# Designing a minibinder against a TetR-type protein

The target was an HTH tetR-type domain-containing protein.

Target sequence: MAKNSTRRSALADAGIAVLAREGSRGLTHRAVDEEAGVPTGTTSNYFRSRDALVAGLFERIGERLAPTPDDLERRAAQKPDRALFADYLRDIVRRLSADADVTRALFELRLESGRRPELAALLGPWLRAGFEADVEFNRSAGLPGGPREIALFHYAIDGLLLDLLTTPIDPDVAADDVIDALVAGLLPER

Starting binder sequence: GKGKFSPKERLFMIRMLRRFFPLLPFFKNKKEIYQSRDSFREYIEPNFSEEFVKFFDKAFDSYIKS

Here is the predicted structure of the unmutated complex.
Amino acid sequence: MAKNSTRRSALADAGIAVLAREGSRGLTHRAVDEEAGVPTGTTSNYFRSRDALVAGLFERIGERLAPTPDDLERRAAQKPDRALFADYLRDIVRRLSADADVTRALFELRLESGRRPELAALLGPWLRAGFEADVEFNRSAGLPGGPREIALFHYAIDGLLLDLLTTPIDPDVAADDVIDALVAGLLPER
Amino acid sequence: GKGKFSPKERLFMIRMLRRFFPLLPFFKNKKEIYQSRDSFREYIEPNFSEEFVKFFDKAFDSYIKS
Repeated sequence: MAKNSTRRSALADAGIAVLAREGSRGLTHRAVDEEAGVPTGTTSNYFRSRDALVAGLFERIGERLAPTPDDLERRAAQKPDRALFADYLRDIVRRLSADADVTRALFELRLESGRRPELAALLGPWLRAGFEADVEFNRSAGLPGGPREIALFHYAIDGLLLDLLTTPIDPDVAADDVIDALVAGLLPER
Repeated sequence: GKGKFSPKERLFMIRMLRRFFPLLPFFKNKKEIYQSRDSFREYIEPNFSEEFVKFFDKAFDSYIKS
């Protein structure tokens, strides 16, 4: 878990939990106050509009999705080959599966963005920034895979996580086996 | 030389800073924007170099002045 550092972060965590459980319609300042166990009006002191609240949730989602500093350091020291690429993917799926609330909350917001242009205007650049950062990291680290392959893995991992966290078509599937198969099928040998 | 970021800091910088700044326009007042800055600083300070934190501070100052 990322550092539990401030009341603002605790309110954002509560909002993520509300999104994960109730969906976008359930996300209100009052619902966040209730979830966090704080007096009515507390969330409004930190996020004065719904758009600000949602932006604060994206901020916190980004923090909770990030690998730990220790994992970043450890992997940065390893040989940048196919095995390391697969290890990054297994770590991503493991972290997002383990933090089911953040992953469900992100899916809720992505679905909502299809109906709400103002949310799409916020979420779209946020998602593209993550994709572009992954492309640049792969290139600078000498890891295999260009933008096309990285995009394919983004699509595949989103599908896998959606399946695992909702109504899996194969409840006994081992996510690591799926990652290995995806790497074998989508990543160039060199 | 001095001031170079570690590989973990470069990965984090590319990913997190590119995600951080696009959110700021959705906080409509300075109090919220500075609260966002403070939350991000608190997240990075215990785990990253003093130089990275100073880099973030300069980037944020540039954003505010633009």

However plausible they seem, all the structures and binding effects described here were computed, not measured.

## The contact faces of the binder's first two helices

The first mutant was p.Leu11His/p.Arg19Pro, with both edits in the binder's first helix. Leu11 had rested against target Leu72 and Phe137, while Arg19 had lain on target Trp126 and hydrogen-bonded to its backbone. The modelled interaction got much weaker, and the starting design remained the running best. His11 kept both neighbours and added target Pro67, but Pro19 traded Trp126 for target Ala129. Proline was the likelier culprit, since it cannot donate a hydrogen bond and tends to distort a helix.

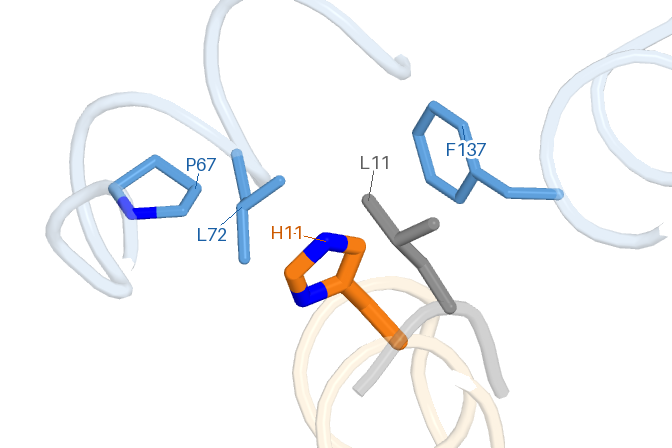
The p.Leu11His edit beside target Pro67, Leu72 and Phe137, with the old side chain gray, the new one orange and target residues blue. The close-ups each come from a single predicted structure, whose polar contacts are dashed; the text goes by what most predictions agree on, which may be fewer bonds.

In the second helix, p.Ser36Trp/p.Asn47Phe replaced a serine hydrogen-bonded to target Glu59 and an asparagine lying against target Pro69. This mutant ranked far worse, and the model could not place it reliably. Two bulky rings may have been too much for sites that had held small polar groups.

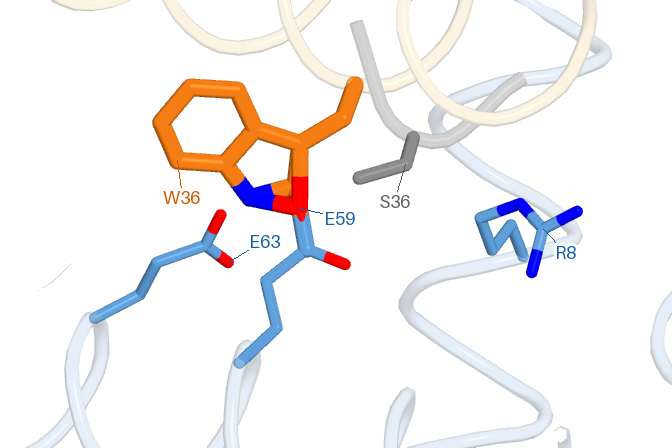
The p.Ser36Trp edit with target Arg8, Glu59 and Glu63.

The mutant p.Phe26Glu/p.Glu42Asp altered the binder's contacts with target Leu122 and Ser5, respectively. By the model, it was much less likely to bind. No dependable arrangement of the two proteins emerged. Putting a charge beside a leucine was plausibly more costly than shortening an acidic side chain, although the edits were not tested apart.

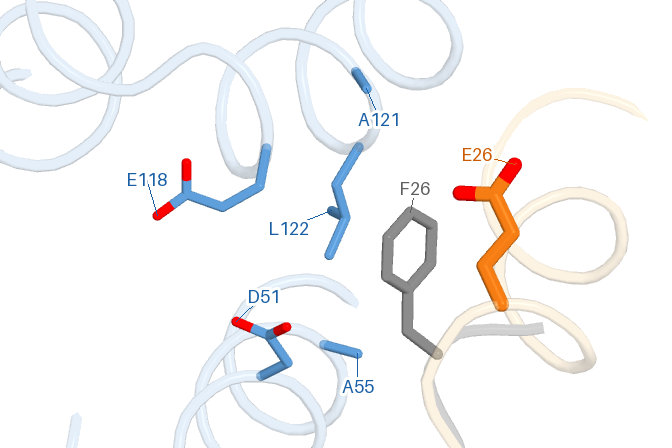
The p.Phe26Glu edit overlaid on the earlier design's pose, near target Ala55, Glu118 and Leu122.

Two side chains were trimmed in p.Ile14Val/p.Ser36Gly. Binder Ile14 had touched target Ala133 and Glu136, and Ser36 had supplied the hydrogen bond to target Glu59. The mutant ranked far worse, with its position on the target uncertain. Valine has less reach than isoleucine, and glycine both lacks a hydroxyl and loosens helices, so either edit could have contributed.

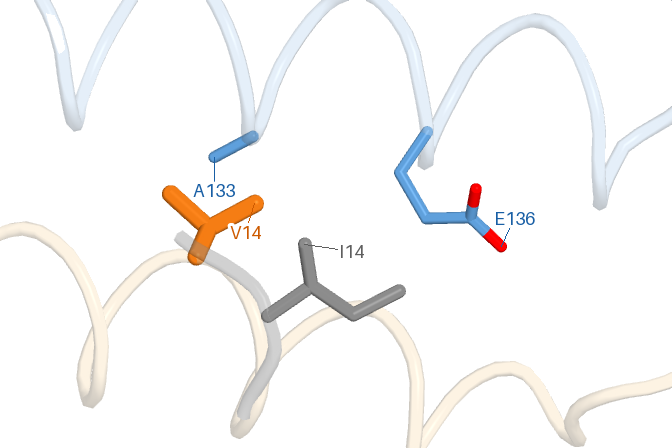
The p.Ile14Val edit with target Ala133 and Glu136.

Next came p.Phe27Tyr/p.Gln35Glu. Phe27, in the loop between the binder's first two helices, had nestled among target Phe47, Ala52, Ala55 and Gly56, while binder Gln35 had leaned on target Tyr46. The modelled interaction became much weaker, leaving no trustworthy structure to inspect. The largely nonpolar pocket may have had no place for a hydroxyl, or the new charge may have been unwelcome beside the target's tyrosine.

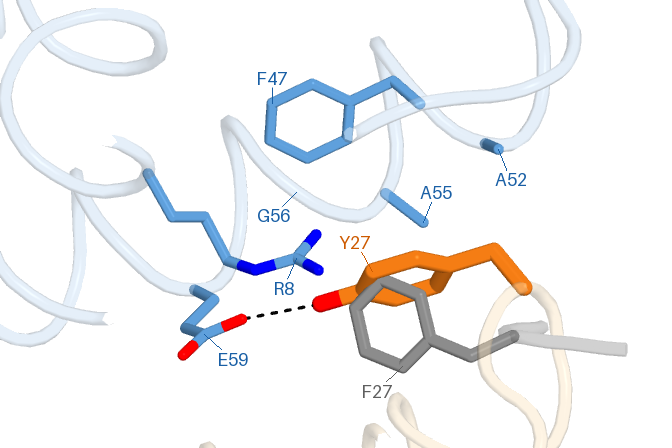
The p.Phe27Tyr edit among target Phe47, Ala52, Ala55 and Gly56.

## Target Trp126, the Arg48 loop and the interface rim

In p.Arg19Gln/p.Lys28Asp, one edit replaced the arginine on target Trp126, and the other a loop lysine with no lasting target contact. The modelled interaction got stronger, and both edits were carried forward in a new running best. Gln19 preserved the packing and backbone hydrogen bond at Trp126 and also touched target Ala129. Binder Asp28 settled against target Arg48 and hydrogen-bonded to both the backbone and side chain of target Ser49. Elsewhere, the first helix gained some contacts and shed others. An acid probably suited the surroundings of Arg48 better than a lysine had, but either edit may have helped.

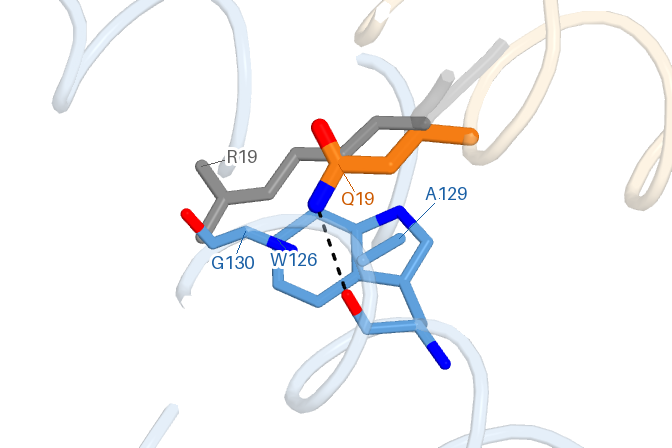
The p.Arg19Gln edit with target Trp126, Ala129 and Gly130.

On that background, p.Arg10Ile/p.Lys31Tyr changed two residues that had only grazed target Ser140 and Asn45, respectively. It ranked far worse than the running best. Ile10 reached target Glu136 and Tyr31 found no stable partner, while binder Gln19, Leu23 and Phe27 lost contact with target Ala129, Leu122 and Phe47, respectively. The binder may have shifted unfavorably, though other contacts formed and the cause was unclear.

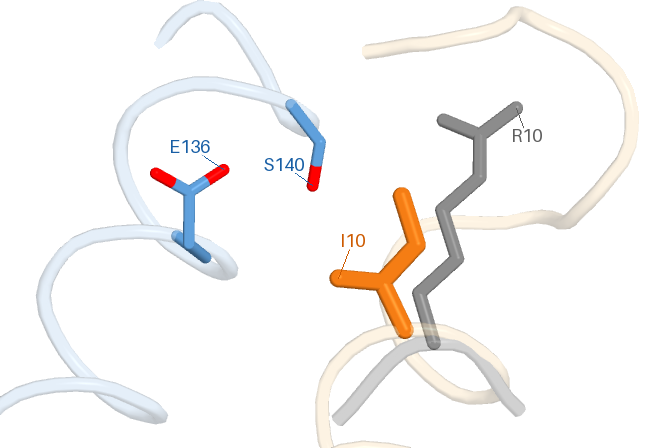
The p.Arg10Ile edit with target Glu136 and Ser140.

The mutant p.Asn29Glu/p.Tyr43Phe also involved light contacts: binder Asn29 had brushed target Arg48, and binder Tyr43 had skimmed target Pro67 and Pro69. The model judged it less likely to bind. Glu29 formed a salt bridge with Arg48, but Phe43 made no consistent contact. An exposed salt bridge often earns little, because water already satisfies both charges, and the lost hydroxyl may have mattered more.

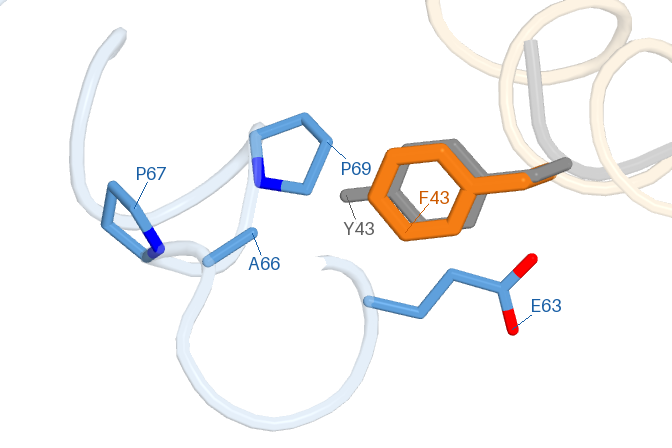
The p.Tyr43Phe edit with target Glu63, Ala66, Pro67 and Pro69.

With p.Phe20Lys/p.Gln35Met, the edits fell on a phenylalanine just touching target Glu59 and a glutamine now only loosely against target Arg8 and Tyr46. A much weaker modelled interaction followed, without a reliable placement. Phe20 may have supported the binder's own fold, or position 35 may have needed its amide, but no contacts were available to settle this.

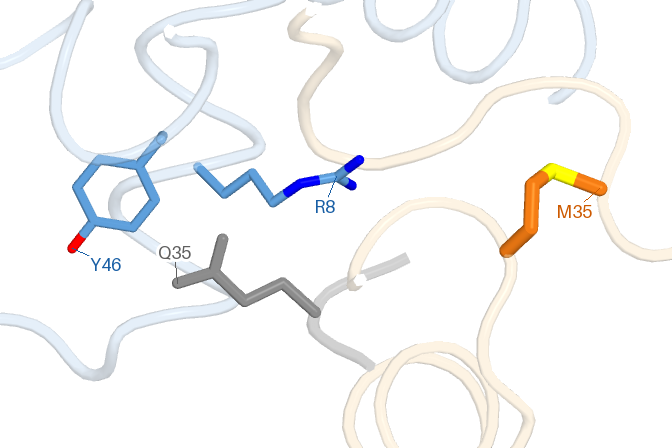
The p.Gln35Met edit overlaid on the earlier design's pose, with target Arg8 and Tyr46.

The pair p.Asp28Gln/p.Phe48Leu replaced the aspartate engaging target Arg48 and Ser49, along with a phenylalanine at the edge of target Pro69. This mutant was far less likely to bind, by the model, which found no convincing way to seat it. A longer, neutral glutamine probably could not reproduce the aspartate's hydrogen bonds, although the loss of the ring could also have counted.

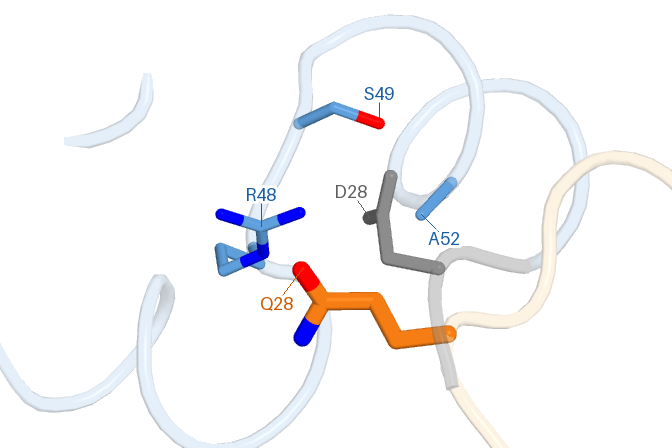
The p.Asp28Gln edit overlaid on the earlier design's pose, with target Arg48, Ser49 and Ala52.

In p.Gln19Met/p.Glu32Arg, both original residues had hydrogen-bonded to the target backbone, Gln19 at Trp126 and Glu32 at Arg48. Glu32 had also touched target Tyr46. The mutant ranked far worse. Met19 lay against target Trp126, Ala129 and Gly130 without a hydrogen bond, while Arg32 bonded to the backbone of target Asn45 and Tyr46 instead. The new contacts apparently did not make up for the original polar ones.

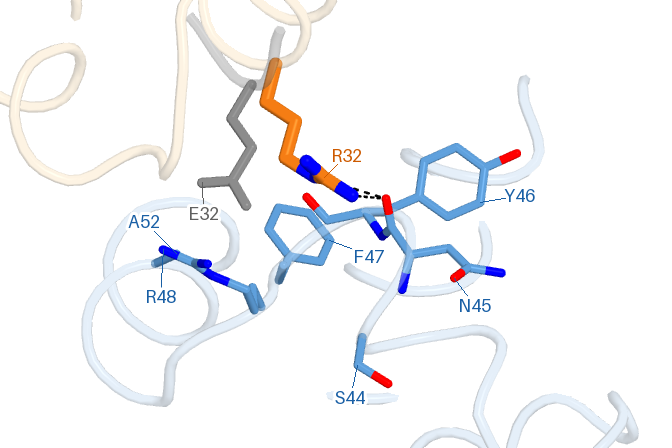
The p.Glu32Arg edit with target Asn45, Tyr46, Phe47 and Arg48.

The edits p.Arg10Lys/p.Ser62Glu affected the arginine grazing target Ser140 and a serine in the binder's third helix with no regular target partner. The modelled interaction was essentially unchanged, and the running best was kept. Neither new residue held a contact, suggesting that these positions tolerated such polar replacements because they did little at the interface.

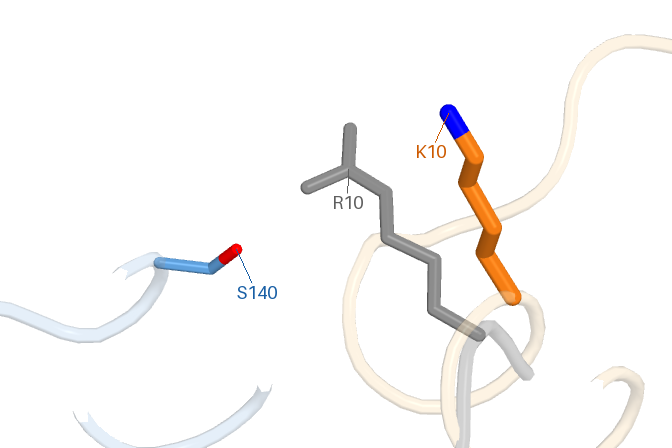
The p.Arg10Lys edit beside target Ser140.

The mutant p.Gln19Arg/p.Lys31Trp returned arginine to the position facing target Trp126 and Ala129 and replaced the lysine brushing target Asn45. It ranked worse. Arg19 touched target Trp126 and Gly130, this time without the backbone hydrogen bond, and Trp31 met target Tyr46. Binder Leu11 and Ile14 both lost contact with target Ala133. Glutamine may have let the first helix sit better, though the tryptophan prevented a clean comparison.

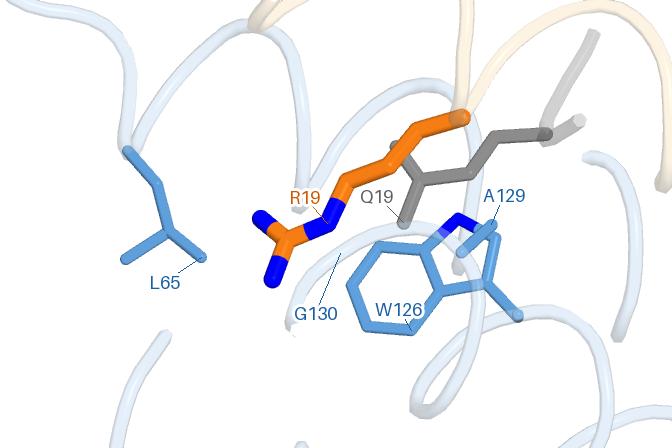
The p.Gln19Arg edit with target Leu65, Trp126, Ala129 and Gly130.

In p.Arg15Lys/p.Glu32Arg, the original Arg15 had lightly touched target Gly62 and Ala66, while Glu32 had engaged target Tyr46 and the Arg48 backbone. The modelled interaction got much weaker. Lys15 made a salt bridge with target Asp134, but Arg32 brought its positive charge close to Arg48, and binder Asp28 lost its hydrogen bonds to target Ser49. Arginine probably disturbed the polar network along this target loop.

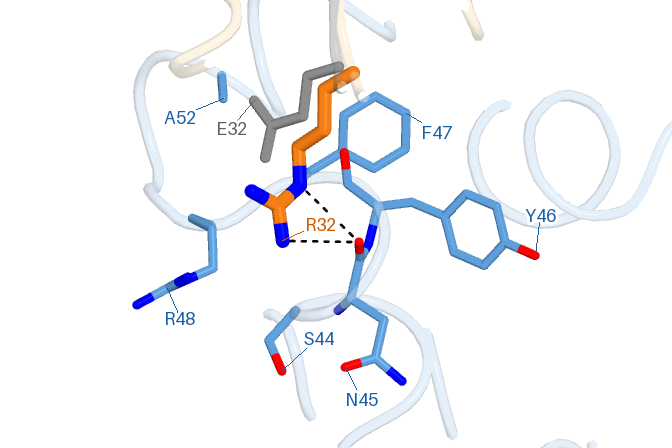
The p.Glu32Arg edit near target Tyr46, Arg48 and Ala52.

Two tyrosines entered with p.Pro7Tyr/p.Glu32Tyr, replacing the proline against target Phe137 and the glutamate at target Tyr46 and Arg48. Binding became far less likely, by the model, and the complex had no well-defined geometry. Tyrosine may have been a poor substitute for the carboxylate, or too large for the proline's site.

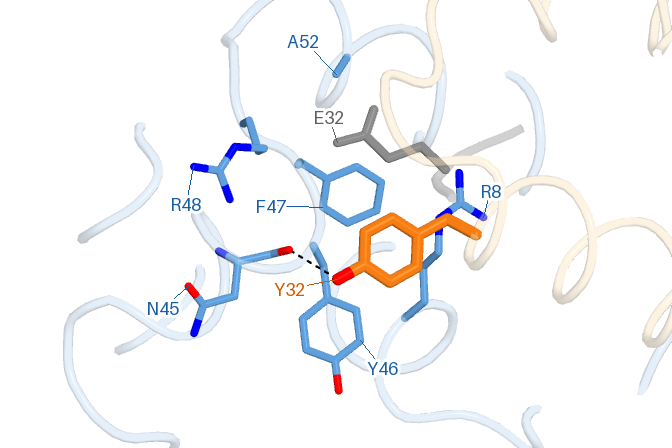
The p.Glu32Tyr edit with target Arg8, Tyr46, Phe47 and Arg48.

The mutant p.Glu32Arg/p.Ser36Met changed the second-helix residues hydrogen-bonded to the target's Arg48 backbone and Glu59 side chain. It ranked far worse and could not be positioned with any certainty. Neither replacement was likely to preserve the original bond. Every mutant altering either position had fared badly in the model, though always with a second edit present.

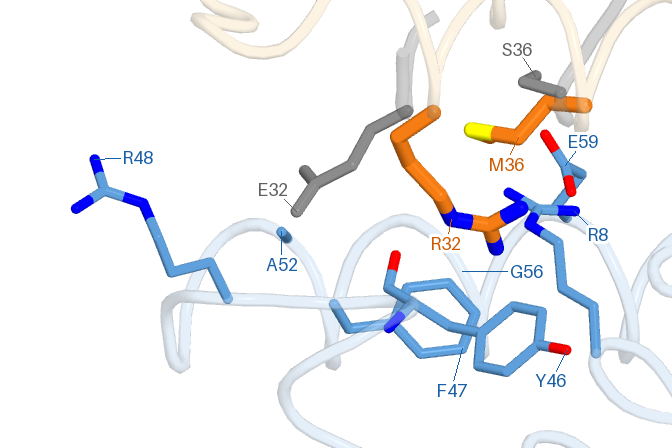
The p.Glu32Arg/p.Ser36Met edits overlaid on the earlier design's pose, with target Tyr46, Arg48 and Glu59.

## The surface around target Leu72 and Glu73

Near the start of the first helix, p.Lys8Ala/p.Leu11Gln replaced two neighbouring side chains. Binder Lys8 had touched target Pro69 and Leu72 and formed a salt bridge with target Glu73, while binder Leu11 had rested on target Ala133 and Phe137. The modelled interaction got stronger, and this mutant became the running best. Ala8 kept the lysine's neighbours and hydrogen-bonded to Glu73 through its own backbone, while Gln11 lay against target Leu72 and Phe137. Binder Ser6 also bonded to Glu73, and binder Pro7 moved from Phe137 onto target Glu73 and Ala76. The small alanine may have let Glu73 approach the start of the helix, where free backbone NH groups suit a carboxylate, though the glutamine's share was unknown.

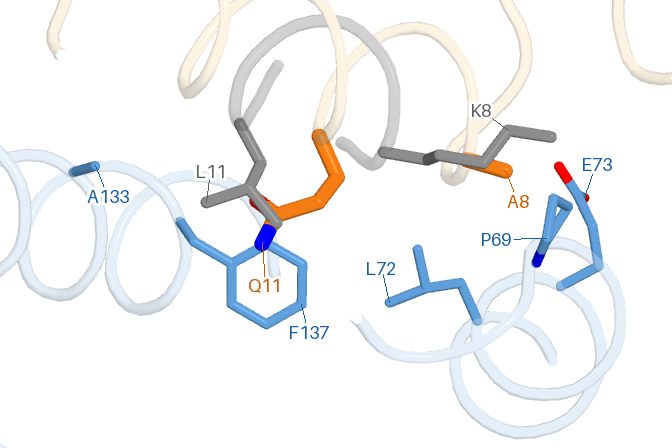
The p.Lys8Ala/p.Leu11Gln edits with target Pro69, Leu72, Glu73, Ala133 and Phe137.

## The whole interface

The best design overall carried p.Lys8Ala/p.Leu11Gln/p.Arg19Gln/p.Lys28Asp. It ranked far better than the start, and its interface was predicted with confidence.

Final binder sequence: GKGKFSPAERQFMIRMLRQFFPLLPFFDNKKEIYQSRDSFREYIEPNFSEEFVKFFDKAFDSYIKS

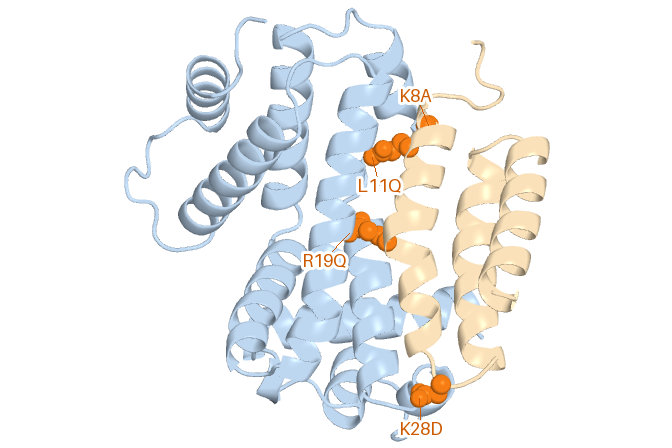
The final complex, with the target pale blue, the binder pale orange and the side chains that differ from the start as orange spheres.

The predictions favored a binder with a nonpolar core contact flanked by well-placed hydrogen bonds. Binder Leu23 lay against target Phe58 and Trp126, binder Phe26 covered target Leu122, and binder Phe27 occupied the pocket at target Phe47, Ala52, Ala55 and Gly56.

Along the binder's first helix, they favored a small Ala8 paired with Gln11, with Ser6 helping to hold target Glu73. Ile14 supplied nonpolar bulk against target Ala133, Arg15 and Arg18 met the target's acidic Glu132, Asp134 and Glu136, and Gln19 offered a neutral hydrogen-bond donor to the target's Trp126 backbone. Further on, they favored acids at binder positions 28 and 32 for the target's Arg48–Ser49 loop, and a small hydroxyl at position 36 for target Glu59.

The predictions disfavored mutants with proline or methionine at binder position 19, a charge at 20 or 26, tyrosine at 27, an aromatic ring at 31, or any tested replacement of Asp28, Glu32, Gln35 or Ser36. Because edits always came in pairs, each of these preferences remained an inference, and a new salt bridge was no guarantee of stronger predicted binding.